We start with an antibody Fv lying across the helices of its target, an RNA polymerase sigma-70 region 4 domain-containing protein from Bacillota. Nothing here has been measured: the structures and the effects on binding are all computed.

Here is the target: MNAKEYLNQAYRLEQRIKLAKMEIENLQELVCCAHSPGFEEHYNSTRNTEAPFIKTMYKIMDMEDAADKWLQVLLKLKVEIKQAISEVSDKDERLVLQYRYLYNWTWYRIADEIAADERTVRRWHNRALSHFVVPDNPTIIDEK

And here is the starting design: VH: QVQLQESGPGLVKPSQTLSLTCSFSGFSFSISDEDLGWIRQPSGKGLEWLAYIWKSKVKHYNPSLKSRLTISKDTSKNQVSLKITSVTAADTAVYFCARDAGDIFVYWGQGTLVTVSS VL: DIQMTQSTSSLSASVGDRVTITCRASQRIDGELAWYQQKPGKAVKLLIYYADFLFSGVPSRFSGSGSGTDYTLTISSLQQEDFATYFCQQFDSRPLTFGQGTKLEIK

Computed backbone of the complex, before any changes:
Amino acid sequence: MNAKEYLNQAYRLEQRIKLAKMEIENLQELVCCAHSPGFEEHYNSTRNTEAPFIKTMYKIMDMEDAADKWLQVLLKLKVEIKQAISEVSDKDERLVLQYRYLYNWTWYRIADEIAADERTVRRWHNRALSHFVVPDNPTIIDEK
Amino acid sequence: QVQLQESGPGLVKPSQTLSLTCSFSGFSFSISDEDLGWIRQPSGKGLEWLAYIWKSKVKHYNPSLKSRLTISKDTSKNQVSLKITSVTAADTAVYFCARDAGDIFVYWGQGTLVTVSS
Amino acid sequence: DIQMTQSTSSLSASVGDRVTITCRASQRIDGELAWYQQKPGKAVKLLIYYADFLFSGVPSRFSGSGSGTDYTLTISSLQQEDFATYFCQQFDSRPLTFGQGTKLEIK
Repeated sequence: MNAKEYLNQAYRLEQRIKLAKMEIENLQELVCCAHSPGFEEHYNSTRNTEAPFIKTMYKIMDMEDAADKWLQVLLKLKVEIKQAISEVSDKDERLVLQYRYLYNWTWYRIADEIAADERTVRRWHNRALSHFVVPDNPTIIDEK
Repeated sequence: QVQLQESGPGLVKPSQTLSLTCSFSGFSFSISDEDLGWIRQPSGKGLEWLAYIWKSKVKHYNPSLKSRLTISKDTSKNQVSLKITSVTAADTAVYFCARDAGDIFVYWGQGTLVTVSS
Repeated sequence: DIQMTQSTSSLSASVGDRVTITCRASQRIDGELAWYQQKPGKAVKLLIYYADFLFSGVPSRFSGSGSGTDYTLTISSLQQEDFATYFCQQFDSRPLTFGQGTKLEIK
């Protein structure tokens, strides 16, 4: 597993948690509106209108449980990454890695923070990757 | 489901400014907490990213259109606006707003057609 | 700018078929790719992100794969509601760019 693959595990998992939270919020809004006394589904393909609400509630609960488990793994991985970043000798390279992989920032946000353009940030990131050492026995997330 | 709704003029004359708004339906979401983008689709053609504005109010524009685009938030109206100056027939398209998360457009509005014609 | 190419503009298929839609980037995007479904008169829907992550609520018959420059969307057993236009999008670098779309039609 190379440095980019290892570090991207954290970045992509945090994005997955974020998107899951967005969908949970969307489903919660749907349950709230559908449960309103003055609001009826105009078209009903089932005999029991409460069955879709119950199914959606269980889906929300399952998604919340999965997101919590992902968050626990993410926090463990970020502790590992923080330690590994501390061993990169160049201060600017450490800073780019911290912003990207601990704070989950986009390239543009990093560029704005360090008063540089995105090309400069990506160049420092590439150099930082060449100096980054993946820990022994690294946490591996992606078991599809 | 929370819906984004685009609103626009329908018809705009060449050289005028096209103004679009994106509103949330559903009070569990505030525009001040959301990253939003604009994408357009000319008839029978592909999608083109125009701009996005983040919850931090940082703005990003497609470089090919940057000089003509202005994106803004109005938190009091819970709306995001896009303006395109000096329009031509090439600006005729369906215009979408969408919720952005890490440069992925997670939820989209249904779109609003804008025709630029004399 | 990164060009995204969907070489097939239109596919015909029947309910129950396995369908594969392809997308190619003009340079490496290393899995920073999303797939969207568009139906007339409806909001565009996110299906897949990071090339193979299934968005919540999307049926498991949808899957994505690919790496580097070459990516695919697969529908394992086509359903009536799957007839739509499908777009890929790269998010490796700005400007964000989309494929031209592949329209999936009833045979």

Numbering is sequential along each chain. Antibody residues carry VH or VL, and all others belong to the target. VH Val106, VH Tyr107, VL Tyr49 and VL Phe55 cover a hydrophobic patch at Leu19 and Met22. Nearby, VL Phe53 rests on Arg12 and Arg16, while VH Trp54, VH His60 and VL Arg94 gather around Tyr108. Each round mutates the best design so far, our template.

Round one puts methionine in place of VL Arg94, and computed binding goes up. The arginine lies against Tyr108 and forms a salt bridge with Glu118. Methionine keeps the ring contact and hydrogen-bonds to Glu118 through its backbone, while VH gains contacts with Thr106, Tyr108 and Asp112. A flexible, nonpolar side chain may suit this aromatic neighbour better than a charged one. The mutation joins the template.

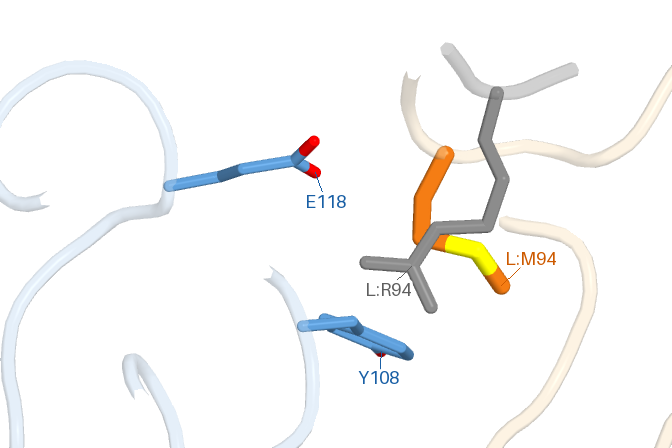
Methionine (orange) in place of VL Arg94 (gray), with the target's Tyr108 and Glu118 in blue. The close-ups each come from a single predicted structure, whose polar contacts are dashed; the discussion ignores those that don't recur across predictions.

In round two, with aspartate in place of VH Ala101, computed binding goes down. Alanine touches Lys18, and its backbone hydrogen-bonds to Gln15. Aspartate loses that bond and meets Lys18 and Leu19 without forming a salt bridge. An unpaired charge beside leucine is plausibly costly, and we keep alanine.

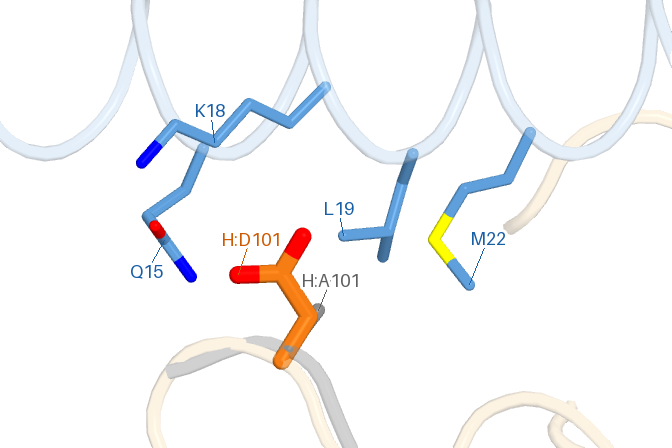
Aspartate in place of VH Ala101, with Gln15, Lys18, Leu19 and Met22.

Round three pairs arginine in place of VH His60 with tyrosine in place of VL Asp92. Computed binding falls, so neither is kept. Arginine preserves histidine's hydrogen bond and packing with Tyr108 but loses touch with Asp112. Tyrosine retains a backbone hydrogen bond to Arg122 and trades the salt bridge there for packing. Either mutation could be responsible.

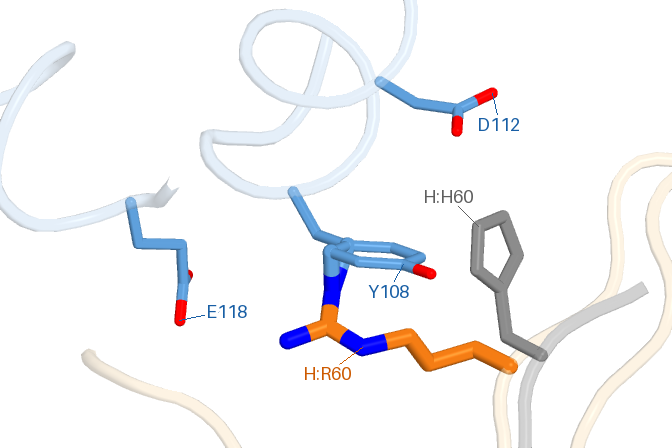
Arginine in place of VH His60, with Tyr108, Asp112 and Glu118.

Phenylalanine in place of VH His60, in round four, sends computed binding sharply down. The new ring touches Tyr108 and Arg109, but histidine's hydrogen bond to Tyr108 and contact with Asp112 disappear, as do VL contacts with Tyr11 and Arg12. Perhaps a larger, wholly nonpolar ring fits this charged neighbourhood poorly and shifts the Fv. Histidine stays.

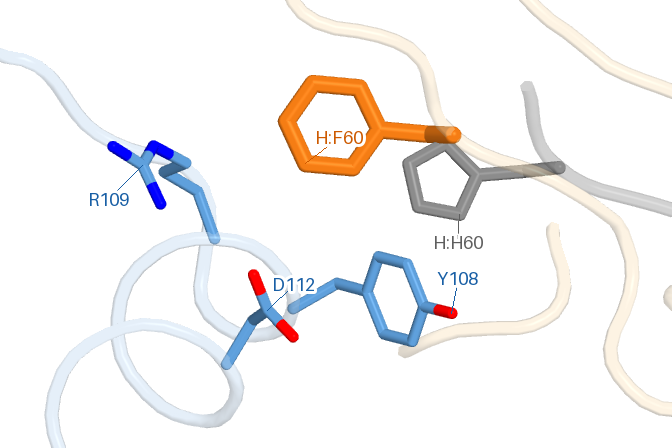
Phenylalanine in place of VH His60, with Tyr108, Arg109 and Asp112.

Round five combines aspartate in place of VH Ala101 with leucine in place of VL Phe53, and computed binding holds about level. This time aspartate's side chain takes over the hydrogen bond to Gln15, and it touches Leu19 and Met22 as well as Lys18. Leucine keeps the contact with Arg12 but misses Arg16. Since aspartate alone is unfavourable, leucine may be compensating. The template stands.

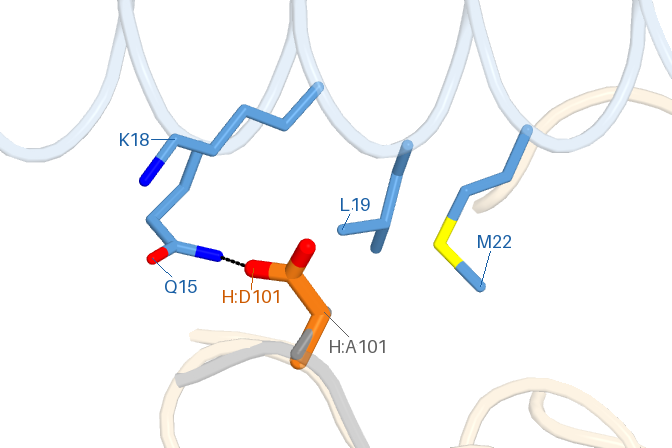
Aspartate in place of VH Ala101, shown beside Gln15, Lys18, Leu19 and Met22.

For round six we have asparagine in place of VH Gly102 and tyrosine in place of VL Asp92. Computed binding rises. Glycine only grazes Gln15 and Thr106, whereas asparagine settles against both and hydrogen-bonds to Gln15 and to the side chain and backbone of Asn104. An amide can both donate and accept hydrogen bonds, which probably suits this polar spot. Tyrosine exchanges the salt bridge to Arg122 for packing and a side-chain hydrogen bond. We cannot divide the credit, and both mutations go forward.

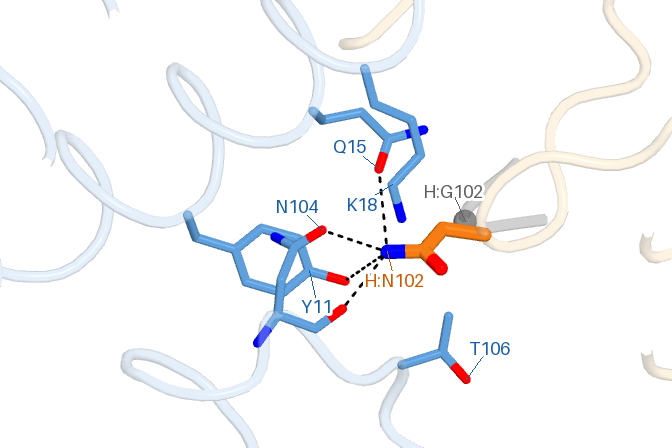
Asparagine in place of VH Gly102, with Tyr11, Gln15, Asn104 and Thr106.

Round seven brings leucine in place of VH Phe29 and lysine in place of VH His60, with little change in computed binding. Leucine rests against Glu25, which phenylalanine only brushes. Lysine gives up histidine's hold on Tyr108 and finds no steady partner, and VL Met94 loses Glu118. However, VH Tyr52 and VH Asp103 now engage Tyr108, possibly making up the difference. Neither mutation is retained.

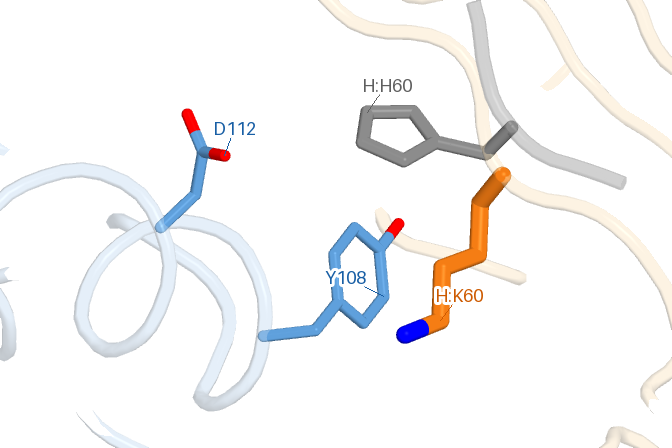
Lysine in place of VH His60, with Tyr108 and Asp112.

With histidine in place of VH Phe27, round eight leaves computed binding about the same. Either ring touches Cys32, and the backbone hydrogen bond to Glu29 persists, so the ring's polarity seems unimportant. We keep phenylalanine.

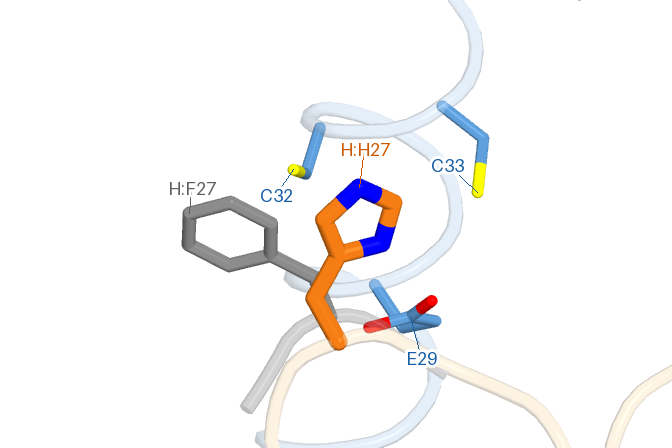
Histidine in place of VH Phe27, with Glu29, Cys32 and Cys33.

Round nine tries leucine in place of VL Phe53 on its own, and computed binding goes up. Both side chains lie against Arg12 and Arg16, so the new contacts come from the neighbours. VL Asp52 gains a salt bridge with Arg12, the backbone of VL Tyr50 hydrogen-bonds to that same arginine, and VL Tyr49 reaches Gln15. The smaller side chain may let the loop sit closer to the helix. Leucine enters the template.

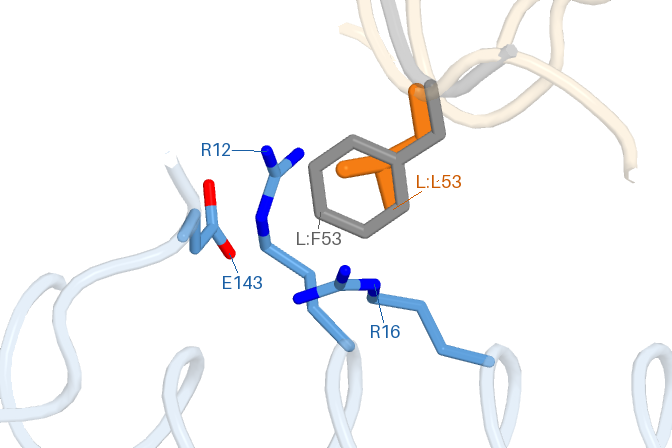
Leucine in place of VL Phe53, with Arg12, Arg16 and Glu143.

In round ten, isoleucine in place of VL Leu53 hardly moves computed binding. It touches the same two arginines, suggesting that size and nonpolar character matter more than where the side chain branches. Leucine remains.

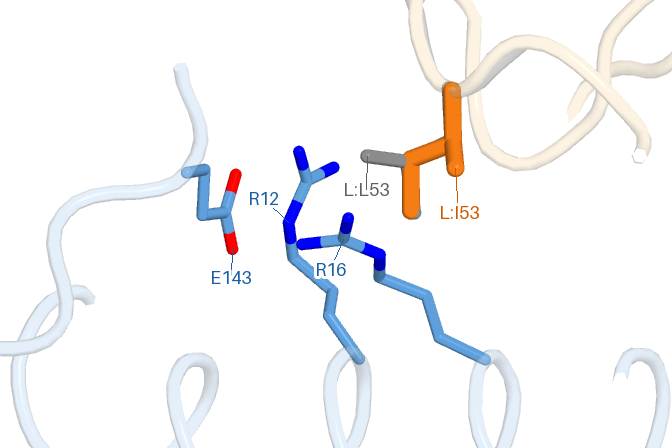
Isoleucine in place of VL Leu53, with Arg12, Arg16 and Glu143.

Round eleven puts glutamine in place of VL Phe55, and computed binding is essentially unchanged. The ring sits against Leu19, which glutamine scarcely reaches. New contacts elsewhere, including a hydrogen bond from VH Arg99 to Asn26, may offset the lost packing. The template keeps its ring.

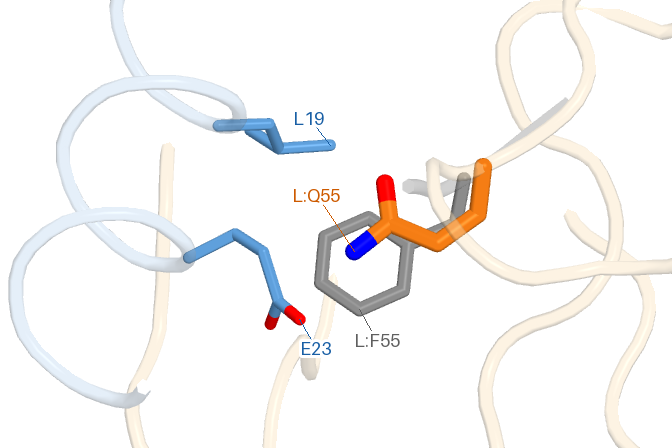
Glutamine in place of VL Phe55, with Leu19 and Glu23.

Lysine in place of VH His60 comes alone in round twelve, and computed binding stays roughly flat. Lysine still touches Tyr108 but swaps the hydrogen bond there for a salt bridge with Asp112. VH Trp54 loses both those residues, while VH Tyr52 gains Tyr108. The exchange looks even, so histidine's hydrogen bond appears replaceable. We stay with histidine.

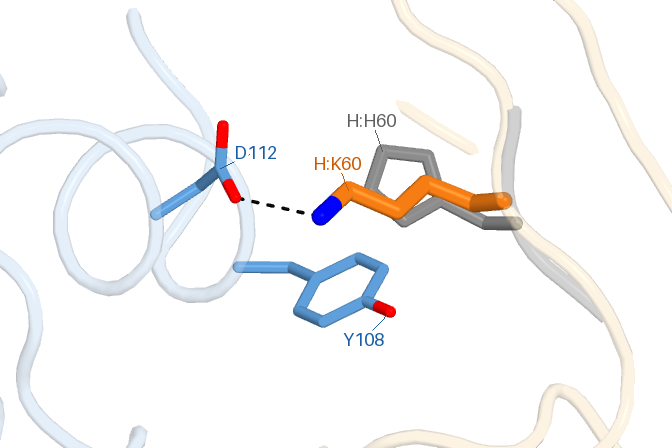
Lysine in place of VH His60, shown beside Tyr108 and Asp112.

Round thirteen, alanine in place of VH Phe27, makes no clear difference to computed binding and is set aside. The Cys32 contact goes with the ring, but the backbone hydrogen bond to Glu29 survives. This side chain apparently adds little to the interface.

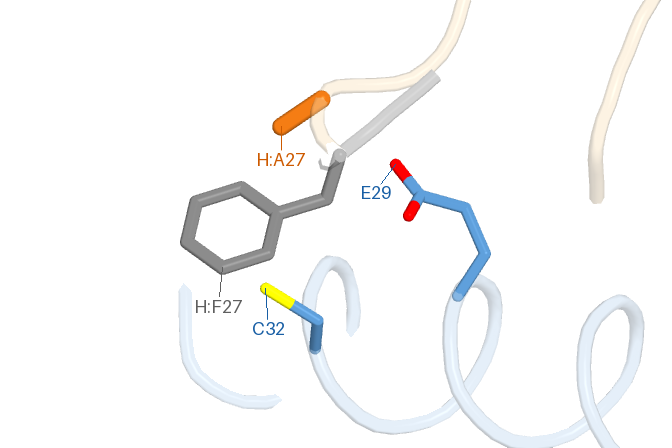
Alanine in place of VH Phe27, with Glu29 and Cys32.

In round fourteen we see asparagine in place of VH Gly26, and computed binding holds about steady. Glycine only skims Glu29, whereas asparagine hydrogen-bonds to it, and VH Ser28 and VH Phe29 engage it too. These added contacts do not explain the flat result. Glycine stays.

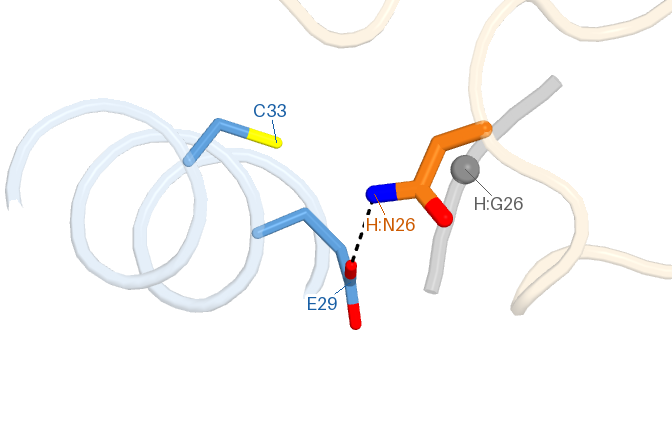
Asparagine in place of VH Gly26, with Glu29 and Cys33.

The best design is therefore the template from round nine, carrying VH Asn102, VL Leu53, VL Tyr92 and VL Met94. Its computed binding is far above that of the start, and its interface is predicted with confidence.

Here is its sequence: VH: QVQLQESGPGLVKPSQTLSLTCSFSGFSFSISDEDLGWIRQPSGKGLEWLAYIWKSKVKHYNPSLKSRLTISKDTSKNQVSLKITSVTAADTAVYFCARDANDIFVYWGQGTLVTVSS VL: DIQMTQSTSSLSASVGDRVTITCRASQRIDGELAWYQQKPGKAVKLLIYYADLLFSGVPSRFSGSGSGTDYTLTISSLQQEDFATYFCQQFYSMPLTFGQGTKLEIK

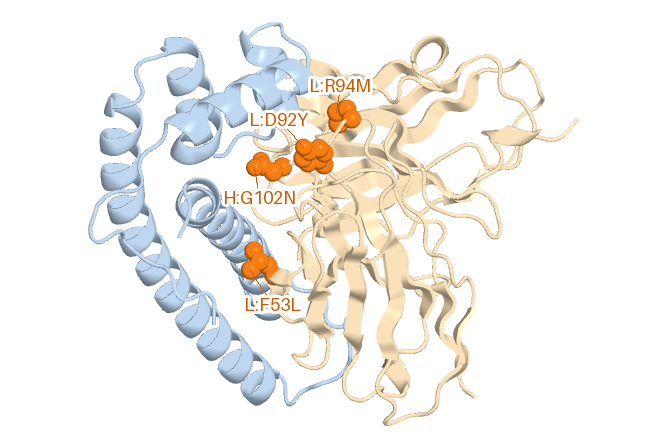
The whole final complex, with the target in pale blue, the antibody in pale orange and the mutated side chains as orange spheres.

So what does this target want? The predictions favour a binder that covers Leu19 and Met22 with nonpolar and aromatic side chains, such as VH Val106, VH Tyr107 and VL Tyr49. They favour a medium-sized aliphatic residue at VL 53, with VL Asp52 pairing with Arg12, and methionine over arginine at VL 94, beside Tyr108. They also favour an amide at VH 102, between Gln15 and Asn104, together with tyrosine at VL 92 against Arg122, although that gain is seen only for the pair.

At VH 60, histidine and lysine fare about equally, and arginine remains in doubt. The predictions argue against aspartate alone at VH 101, and strongly against phenylalanine at VH 60. They show little reward for adding contacts around Glu29, or for keeping the one with Cys32.